The target is a four helix bundle protein from Bacteroidota.

Target sequence: MAYYDFTEMPVWQLGNEVVKEVYALTAKLPRTEDYALRGQTREAAVSITGNIAEGFGRAHQKDKINFYIYARGSSFEVRSHLLAGVTVAYYSEEEIASVNSKCLQVAEELNKIIKGLSQISKPKP

Starting binder: GLSPEEQEMVRALDRRAAARNRFLKRHAGELSDEEVDAINDDIDEALSLATRIMENPGSEEARAAARALLRRR

The predicted pose of the binder on its target:
Amino acid sequence: MAYYDFTEMPVWQLGNEVVKEVYALTAKLPRTEDYALRGQTREAAVSITGNIAEGFGRAHQKDKINFYIYARGSSFEVRSHLLAGVTVAYYSEEEIASVNSKCLQVAEELNKIIKGLSQISKPKP
Amino acid sequence: GLSPEEQEMVRALDRRAAARNRFLKRHAGELSDEEVDAINDDIDEALSLATRIMENPGSEEARAAARALLRRR
Repeated sequence: MAYYDFTEMPVWQLGNEVVKEVYALTAKLPRTEDYALRGQTREAAVSITGNIAEGFGRAHQKDKINFYIYARGSSFEVRSHLLAGVTVAYYSEEEIASVNSKCLQVAEELNKIIKGLSQISKPKP
Repeated sequence: GLSPEEQEMVRALDRRAAARNRFLKRHAGELSDEEVDAINDDIDEALSLATRIMENPGSEEARAAARALLRRR
């Protein structure tokens, strides 16, 4: 299915929900985390949507694949930061459950997109 | 919920997927299409098994599949 703009992509919309939840969750962190856990989690979340938008805008399929790989990496970074926050008792498992699940869904959707692009770019025998 | 073993398996599968994704980023443009496809398949398998464990608490089949993947280099 073709989209006219990246904002129509379900995976971008889901990544945007991750951004919203990350900002809400990390708002309660102490100011000492501004350039550590809070800043880094927010940066990773924004990179999900930024890399999806970049991949959408690229003309060449291998470029698209690279940016979707970067976006998937950003979703893993968000999950890593959320789990670190649980480890140090800033969050409970319950508090991160929704955003953690959405990050997994983003990664799974990006896997489908990357696989589909990889099949299109393969030369015919 | 998940047992402590199942929680650790999900974390291990997540670490595997993340490490392979970092490898793809680090070596962008240096890998053949076949190498990229194989690594993406490994990532997809790891995420699929993590989801399967989370959706099926107590499943020995899911745990066995995850152990098999995690033993693979």

All structures and binding outcomes described here are computed, not measured.

## Candidate 1: D37→T and I43→K

With D37→T and I43→K in the binder, predicted binding is greatly reduced. In the starting design, our baseline, D37 hydrogen-bonds to target S118 and forms a salt bridge with K122, while I43 rests against target R72. The candidate has no reliable docked structure. Losing a charge pair and placing lysine beside arginine could both hurt.

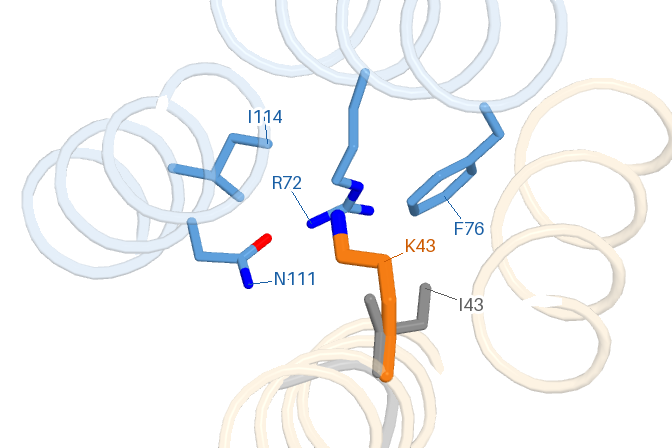
I43→K overlaid on the baseline pose near target R72, F76, N111 and I114, with the old side chain gray, the new one orange and target residues blue. Dashes in these pictures mark polar contacts in a single prediction; the description keeps to bonds found in a majority of the models.

## Candidate 2: D14→Q

D14→Q is expected to enhance affinity. On the binder's first helix, aspartate forms a salt bridge with target R79; glutamine hydrogen-bonds to it instead and still lies against it. The longer, neutral side chain may fit better, although binder L47 and M54 lose contact with target A107 and L104, respectively. This becomes the baseline.

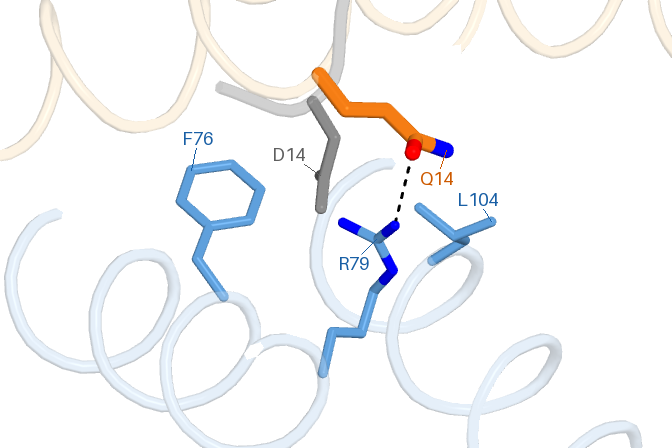
D14→Q with target F76, R79 and L104.

## Candidate 3: Q7→V and N21→Y

Together, Q7→V and N21→Y are predicted to diminish binding sharply. Binder Q7 has no lasting target contact, but N21 hydrogen-bonds to target R72 and the I69 backbone while touching F76. Tyrosine may be too large for this site, though its effect is not isolated.

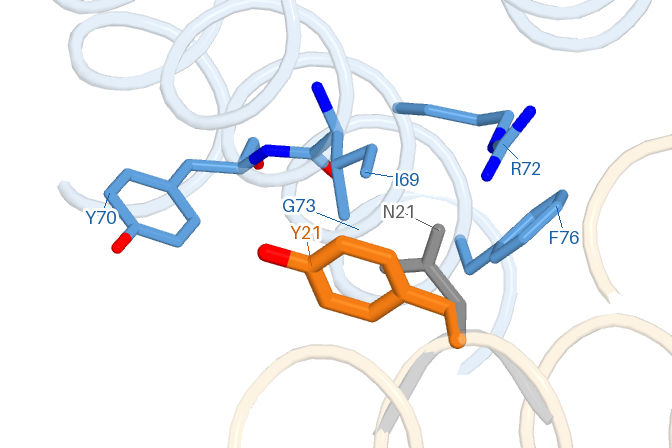
N21→Y overlaid on the baseline pose near target I69, R72 and F76.

## Candidate 4: A50→Y

Predicted binding falls steeply with A50→Y. The alanine makes no consistent contact with the target and the variant cannot be placed reliably, so contacts do not explain the loss.

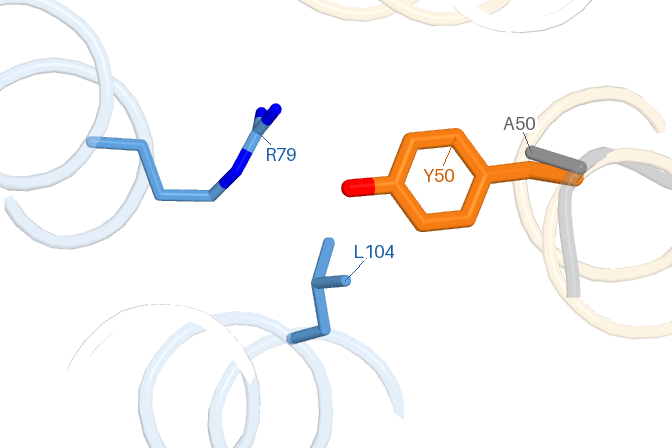
A50→Y overlaid near target R79 and L104.

## Candidate 5: Q14→E and D37→H

Combining Q14→E with D37→H is expected to reduce affinity greatly. Glutamate could in principle pair with target R79, whereas histidine removes the negative charge facing target K122. That makes position 37 a plausible cause, but no dependable complex is available to check.

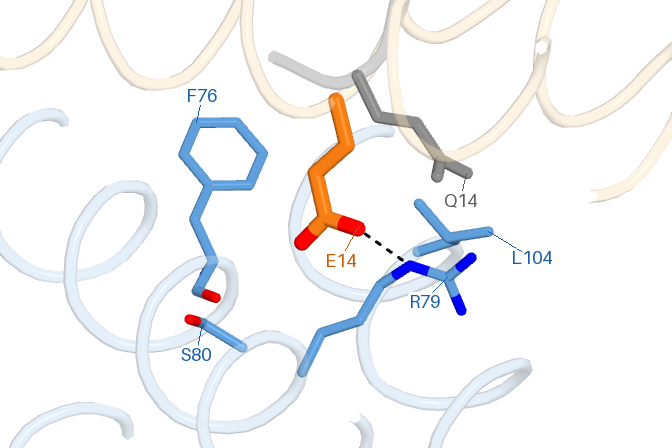
Q14→E with target F76, R79, S80 and L104.

## Candidate 6: N21→I

N21→I alone leaves predicted binding much reduced. Isoleucine's side chain cannot reproduce the hydrogen bonds to target R72 and the I69 backbone. The site appears to need a compact polar group, despite its hydrophobic neighbors.

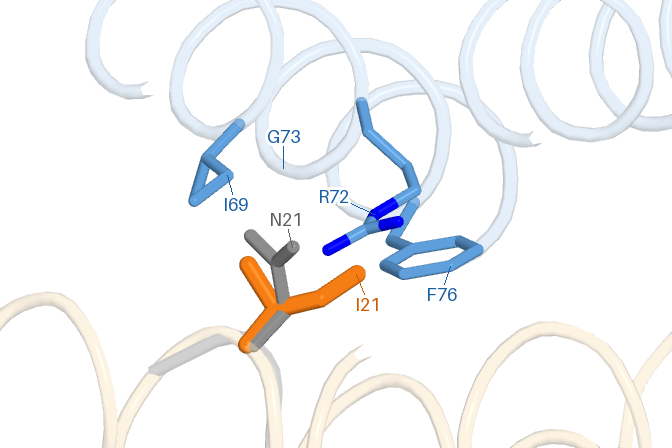
N21→I overlaid near target I69, R72, G73 and F76.

## Candidate 7: L24→F

The substitution L24→F is predicted to diminish binding severely. Leucine sits against target I69, and phenylalanine yields no convincing complex. Both are hydrophobic, so the likely difficulty is the size and shape of the rigid ring.

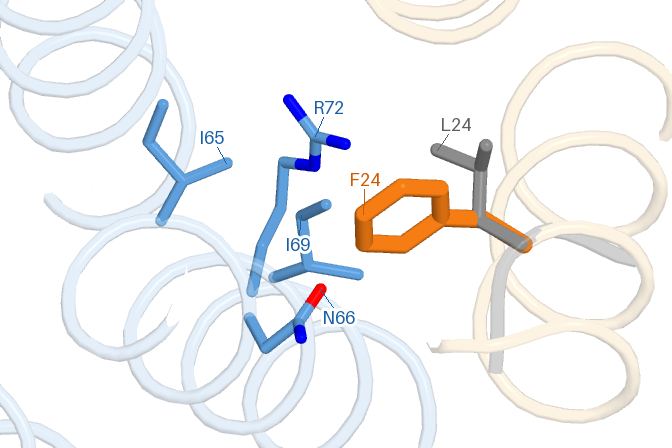
L24→F overlaid near target I65, N66, I69 and R72.

## Candidate 8: K25→R and D33→G

With K25→R and D33→G, predicted binding is far lower. In the baseline, K25 lies against target Y70 and D33 forms a salt bridge with target K62. Arginine preserves the positive charge, while glycine removes an acid and may loosen the binder's second helix. Either change could contribute.

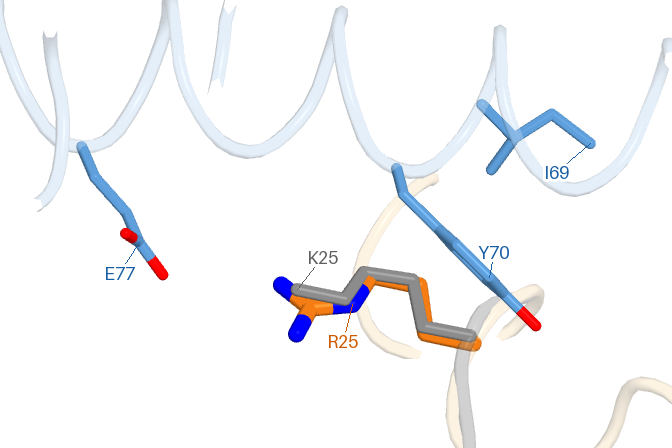
K25→R overlaid near target I69, Y70 and E77.

## Candidate 9: N21→V and T51→Y

Pairing N21→V with T51→Y is expected to reduce affinity substantially. Valine lacks the amide that links binder N21 to the target, and tyrosine puts a large ring where threonine hydrogen-bonds to target E108. The result resembles N21→I, so it says little about position 51.

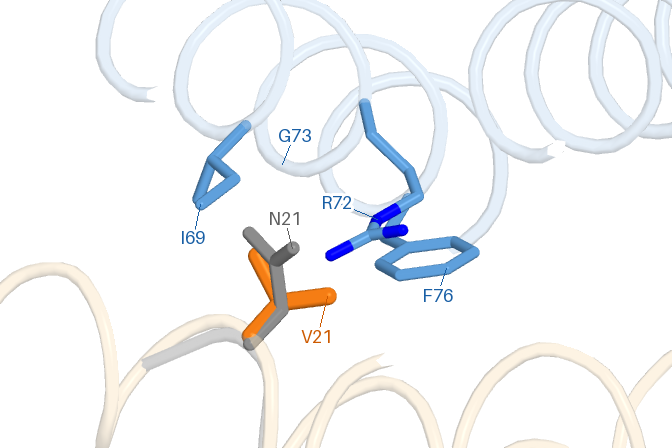
N21→V overlaid near target I69, R72, G73 and F76.

## Candidate 10: D44→L

Predicted binding is greatly reduced by D44→L. Aspartate touches and hydrogen-bonds to target N111, while the leucine variant finds no clear binding mode. A branched, oily side chain may be poorly accommodated against this polar patch.

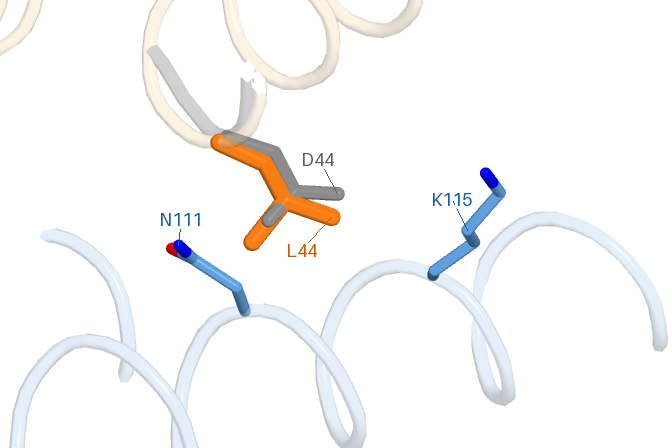
D44→L overlaid near target N111 and K115.

## Candidate 11: N40→D and M54→L

N40→D with M54→L is predicted to diminish binding strongly. Binder N40 hydrogen-bonds to target R72 and contacts I114, whereas M54 only grazes target L104. Aspartate beside arginine looks attractive, but burying a charge near I114 may be costly. The pair does not separate the effects.

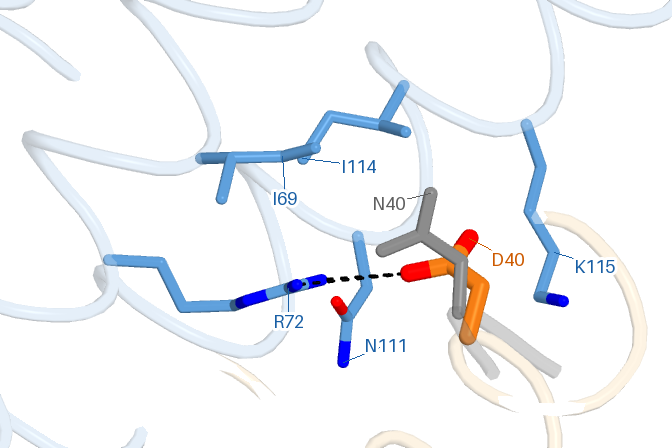
N40→D with target I69, R72, N111, I114 and K115.

## Candidate 12: D33→K and D44→T

Expected affinity drops sharply with D33→K and D44→T. The first reverses the charge facing target K62, inviting repulsion. The second replaces the partner of target N111 with a residue that branches near the backbone and is often unfavorable in helices. Both may play a part.

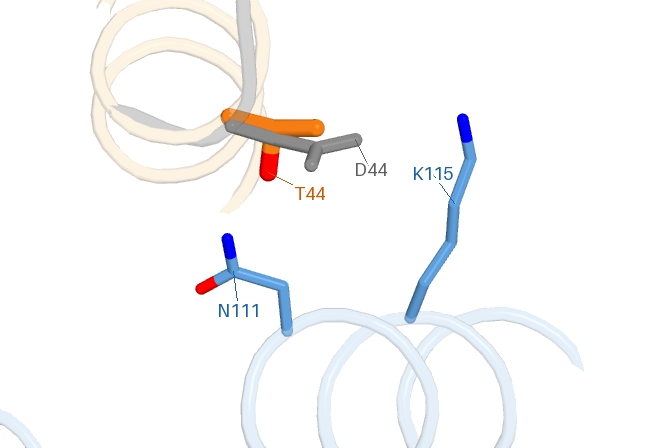
D44→T overlaid near target N111 and K115.

## Candidate 13: A18→L and N21→G

A18→L plus N21→G greatly reduces predicted binding. Both original residues touch target F76. Leucine may crowd that ring, and glycine gives up the asparagine's hydrogen bonds. Since N21→I is damaging by itself, position 18 need not be responsible.

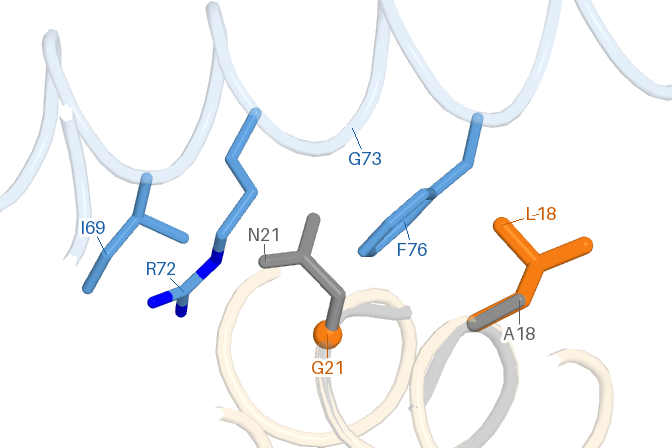
N21→G and A18→L overlaid near target I69, R72, G73 and F76.

## Candidate 14: Q14→S

Q14→S is expected to reduce affinity. Serine keeps a hydrogen bond to target R79 but no longer packs against it. This suggests that glutamine's length matters as well as its polar tip.

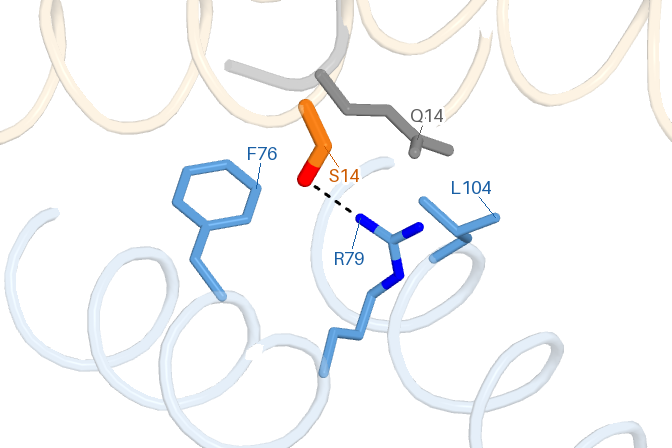
Q14→S with target F76, R79 and L104.

## Candidate 15: Q14→D and A19→Y

When Q14→D accompanies A19→Y, predicted binding is greatly reduced. Aspartate restores the salt bridge to target R79 without the packing, and position 19 makes no stable contact before or after. Binder L47 regains target A107, but D37 loses its hydrogen bond to target S118 and D44 its packing against target N111. The interface seems to shift, and neither substitution can take sole blame.

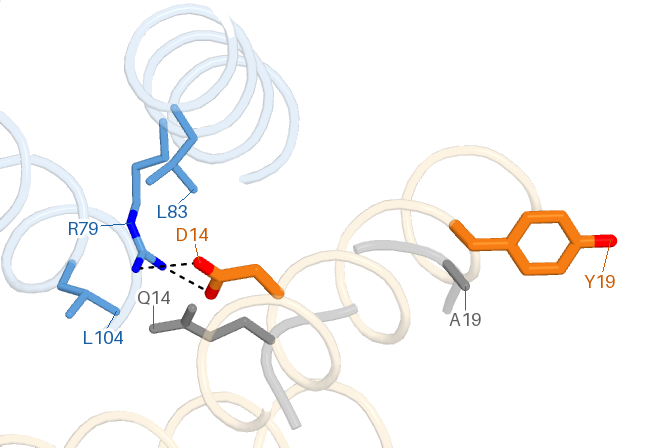
Q14→D and A19→Y with target R79, L83 and L104.

## Candidate 16: D33→G

On its own, D33→G is predicted to diminish binding severely. It removes the salt bridge to target K62, and glycine's flexibility may also destabilize the start of the second helix. This substitution could account for candidate 8 without any harm from K25→R.

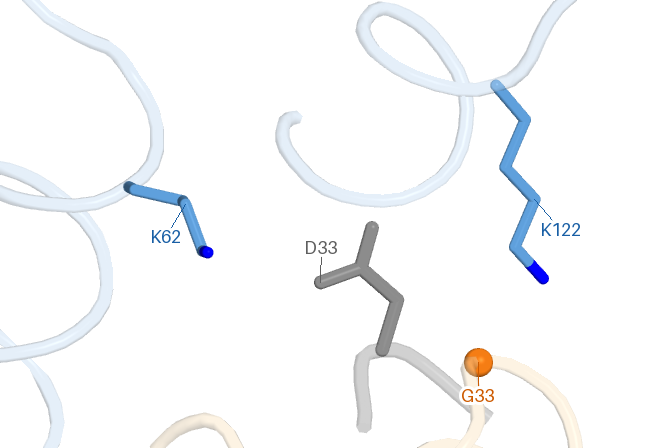
D33→G with target K62 and K122.

## Candidate 17: K25→M and V36→F

K25→M and V36→F together are predicted to boost binding. Methionine keeps the contact with target Y70. Where valine had no regular partner, phenylalanine reaches a hydrophobic patch formed by target I65, I69 and I114. Binder N21 also gains packing against target R72, and L47 against target L104 and A107.

Covering the patch is a likely benefit, though V36→F is not tested alone. The salt bridge from binder D33 to target K62 disappears, so it is dispensable in this setting. Both substitutions join Q14 in the baseline.

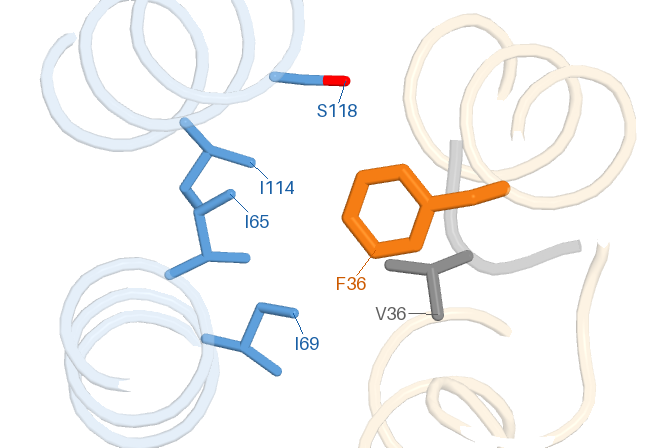
V36→F with target I65, I69, I114 and S118.

## Candidate 18: D44→G and T51→R

With D44→G and T51→R, predicted binding is improved. Glycine loses the hydrogen bond to target N111 and scarcely reaches it. Arginine replaces threonine's hydrogen bond to target E108 with a salt bridge and lies along L104 and E108; binder L47 now touches E108 too.

Arginine's long stem and charged tip plausibly suit this mixed surface, but the individual effects are unresolved. The N111 hydrogen bond is not essential here, which suggests that D44→L suffered from poor fit. Both substitutions are carried forward.

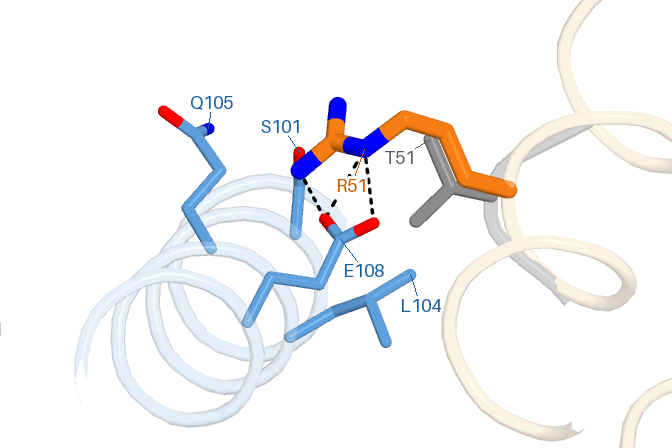
T51→R with target S101, L104, Q105 and E108.

## Candidate 19: L24→K and L47→I

L24→K combined with L47→I is expected to reduce affinity greatly. Binder L24 contacts target I69, and L47 nestles among target F76, L104, A107 and E108. No trustworthy complex emerges for the variant. Lysine brings charge to a hydrophobic contact and isoleucine moves the side chain's branch point, so either could disturb packing. The baseline stands.

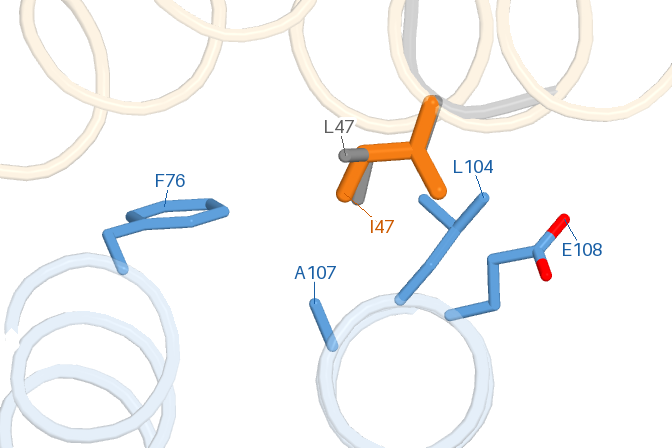
L47→I overlaid near target F76, L104, A107 and E108.

## What the target wants from a binder

The best design is candidate 18, carrying D14→Q, K25→M, V36→F, D44→G and T51→R. Its predicted binding is greatly improved over the start, and its interface is modelled with confidence.

Final binder: GLSPEEQEMVRALQRRAAARNRFLMRHAGELSDEEFDAINDDIGEALSLARRIMENPGSEEARAAARALLRRR

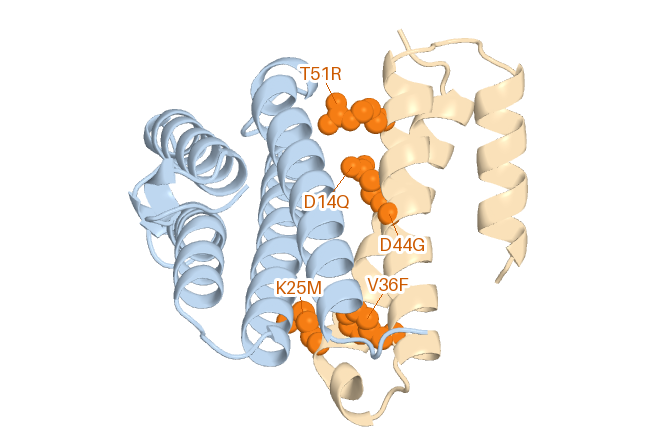
The final complex, with the target pale blue, the binder pale orange and side chains that differ from the start as orange spheres.

On the binder's first helix, the predictions favor glutamine at 14 against target R79 and asparagine at 21 to hydrogen-bond with target R72 and the I69 backbone. Alanines at 17 and 18 lie against target F76, leucine at 24 meets target I69, and methionine at 25 spans target I69 and Y70. Binder R11 pairs with target E93 in the final model, though that position is never varied.

On the second helix, they favor phenylalanine at 36 over the target's isoleucine patch, leucine at 47 between target F76 and L104, and arginine at 51 facing target E108. Binder D37 and D41 complement target K122 and K115, while N40 and I43 engage target R72. Support for these choices comes from paired substitutions or modelled contacts alone, so each is less certain individually.

The predictions argue against replacing N21, shortening Q14 to serine, placing an aromatic ring at 24 or 50, or using glycine at 33 or leucine at 44. Overall, they favor keeping the central polar contacts and adding hydrophobic bulk only where the target has a nonpolar surface with room to receive it.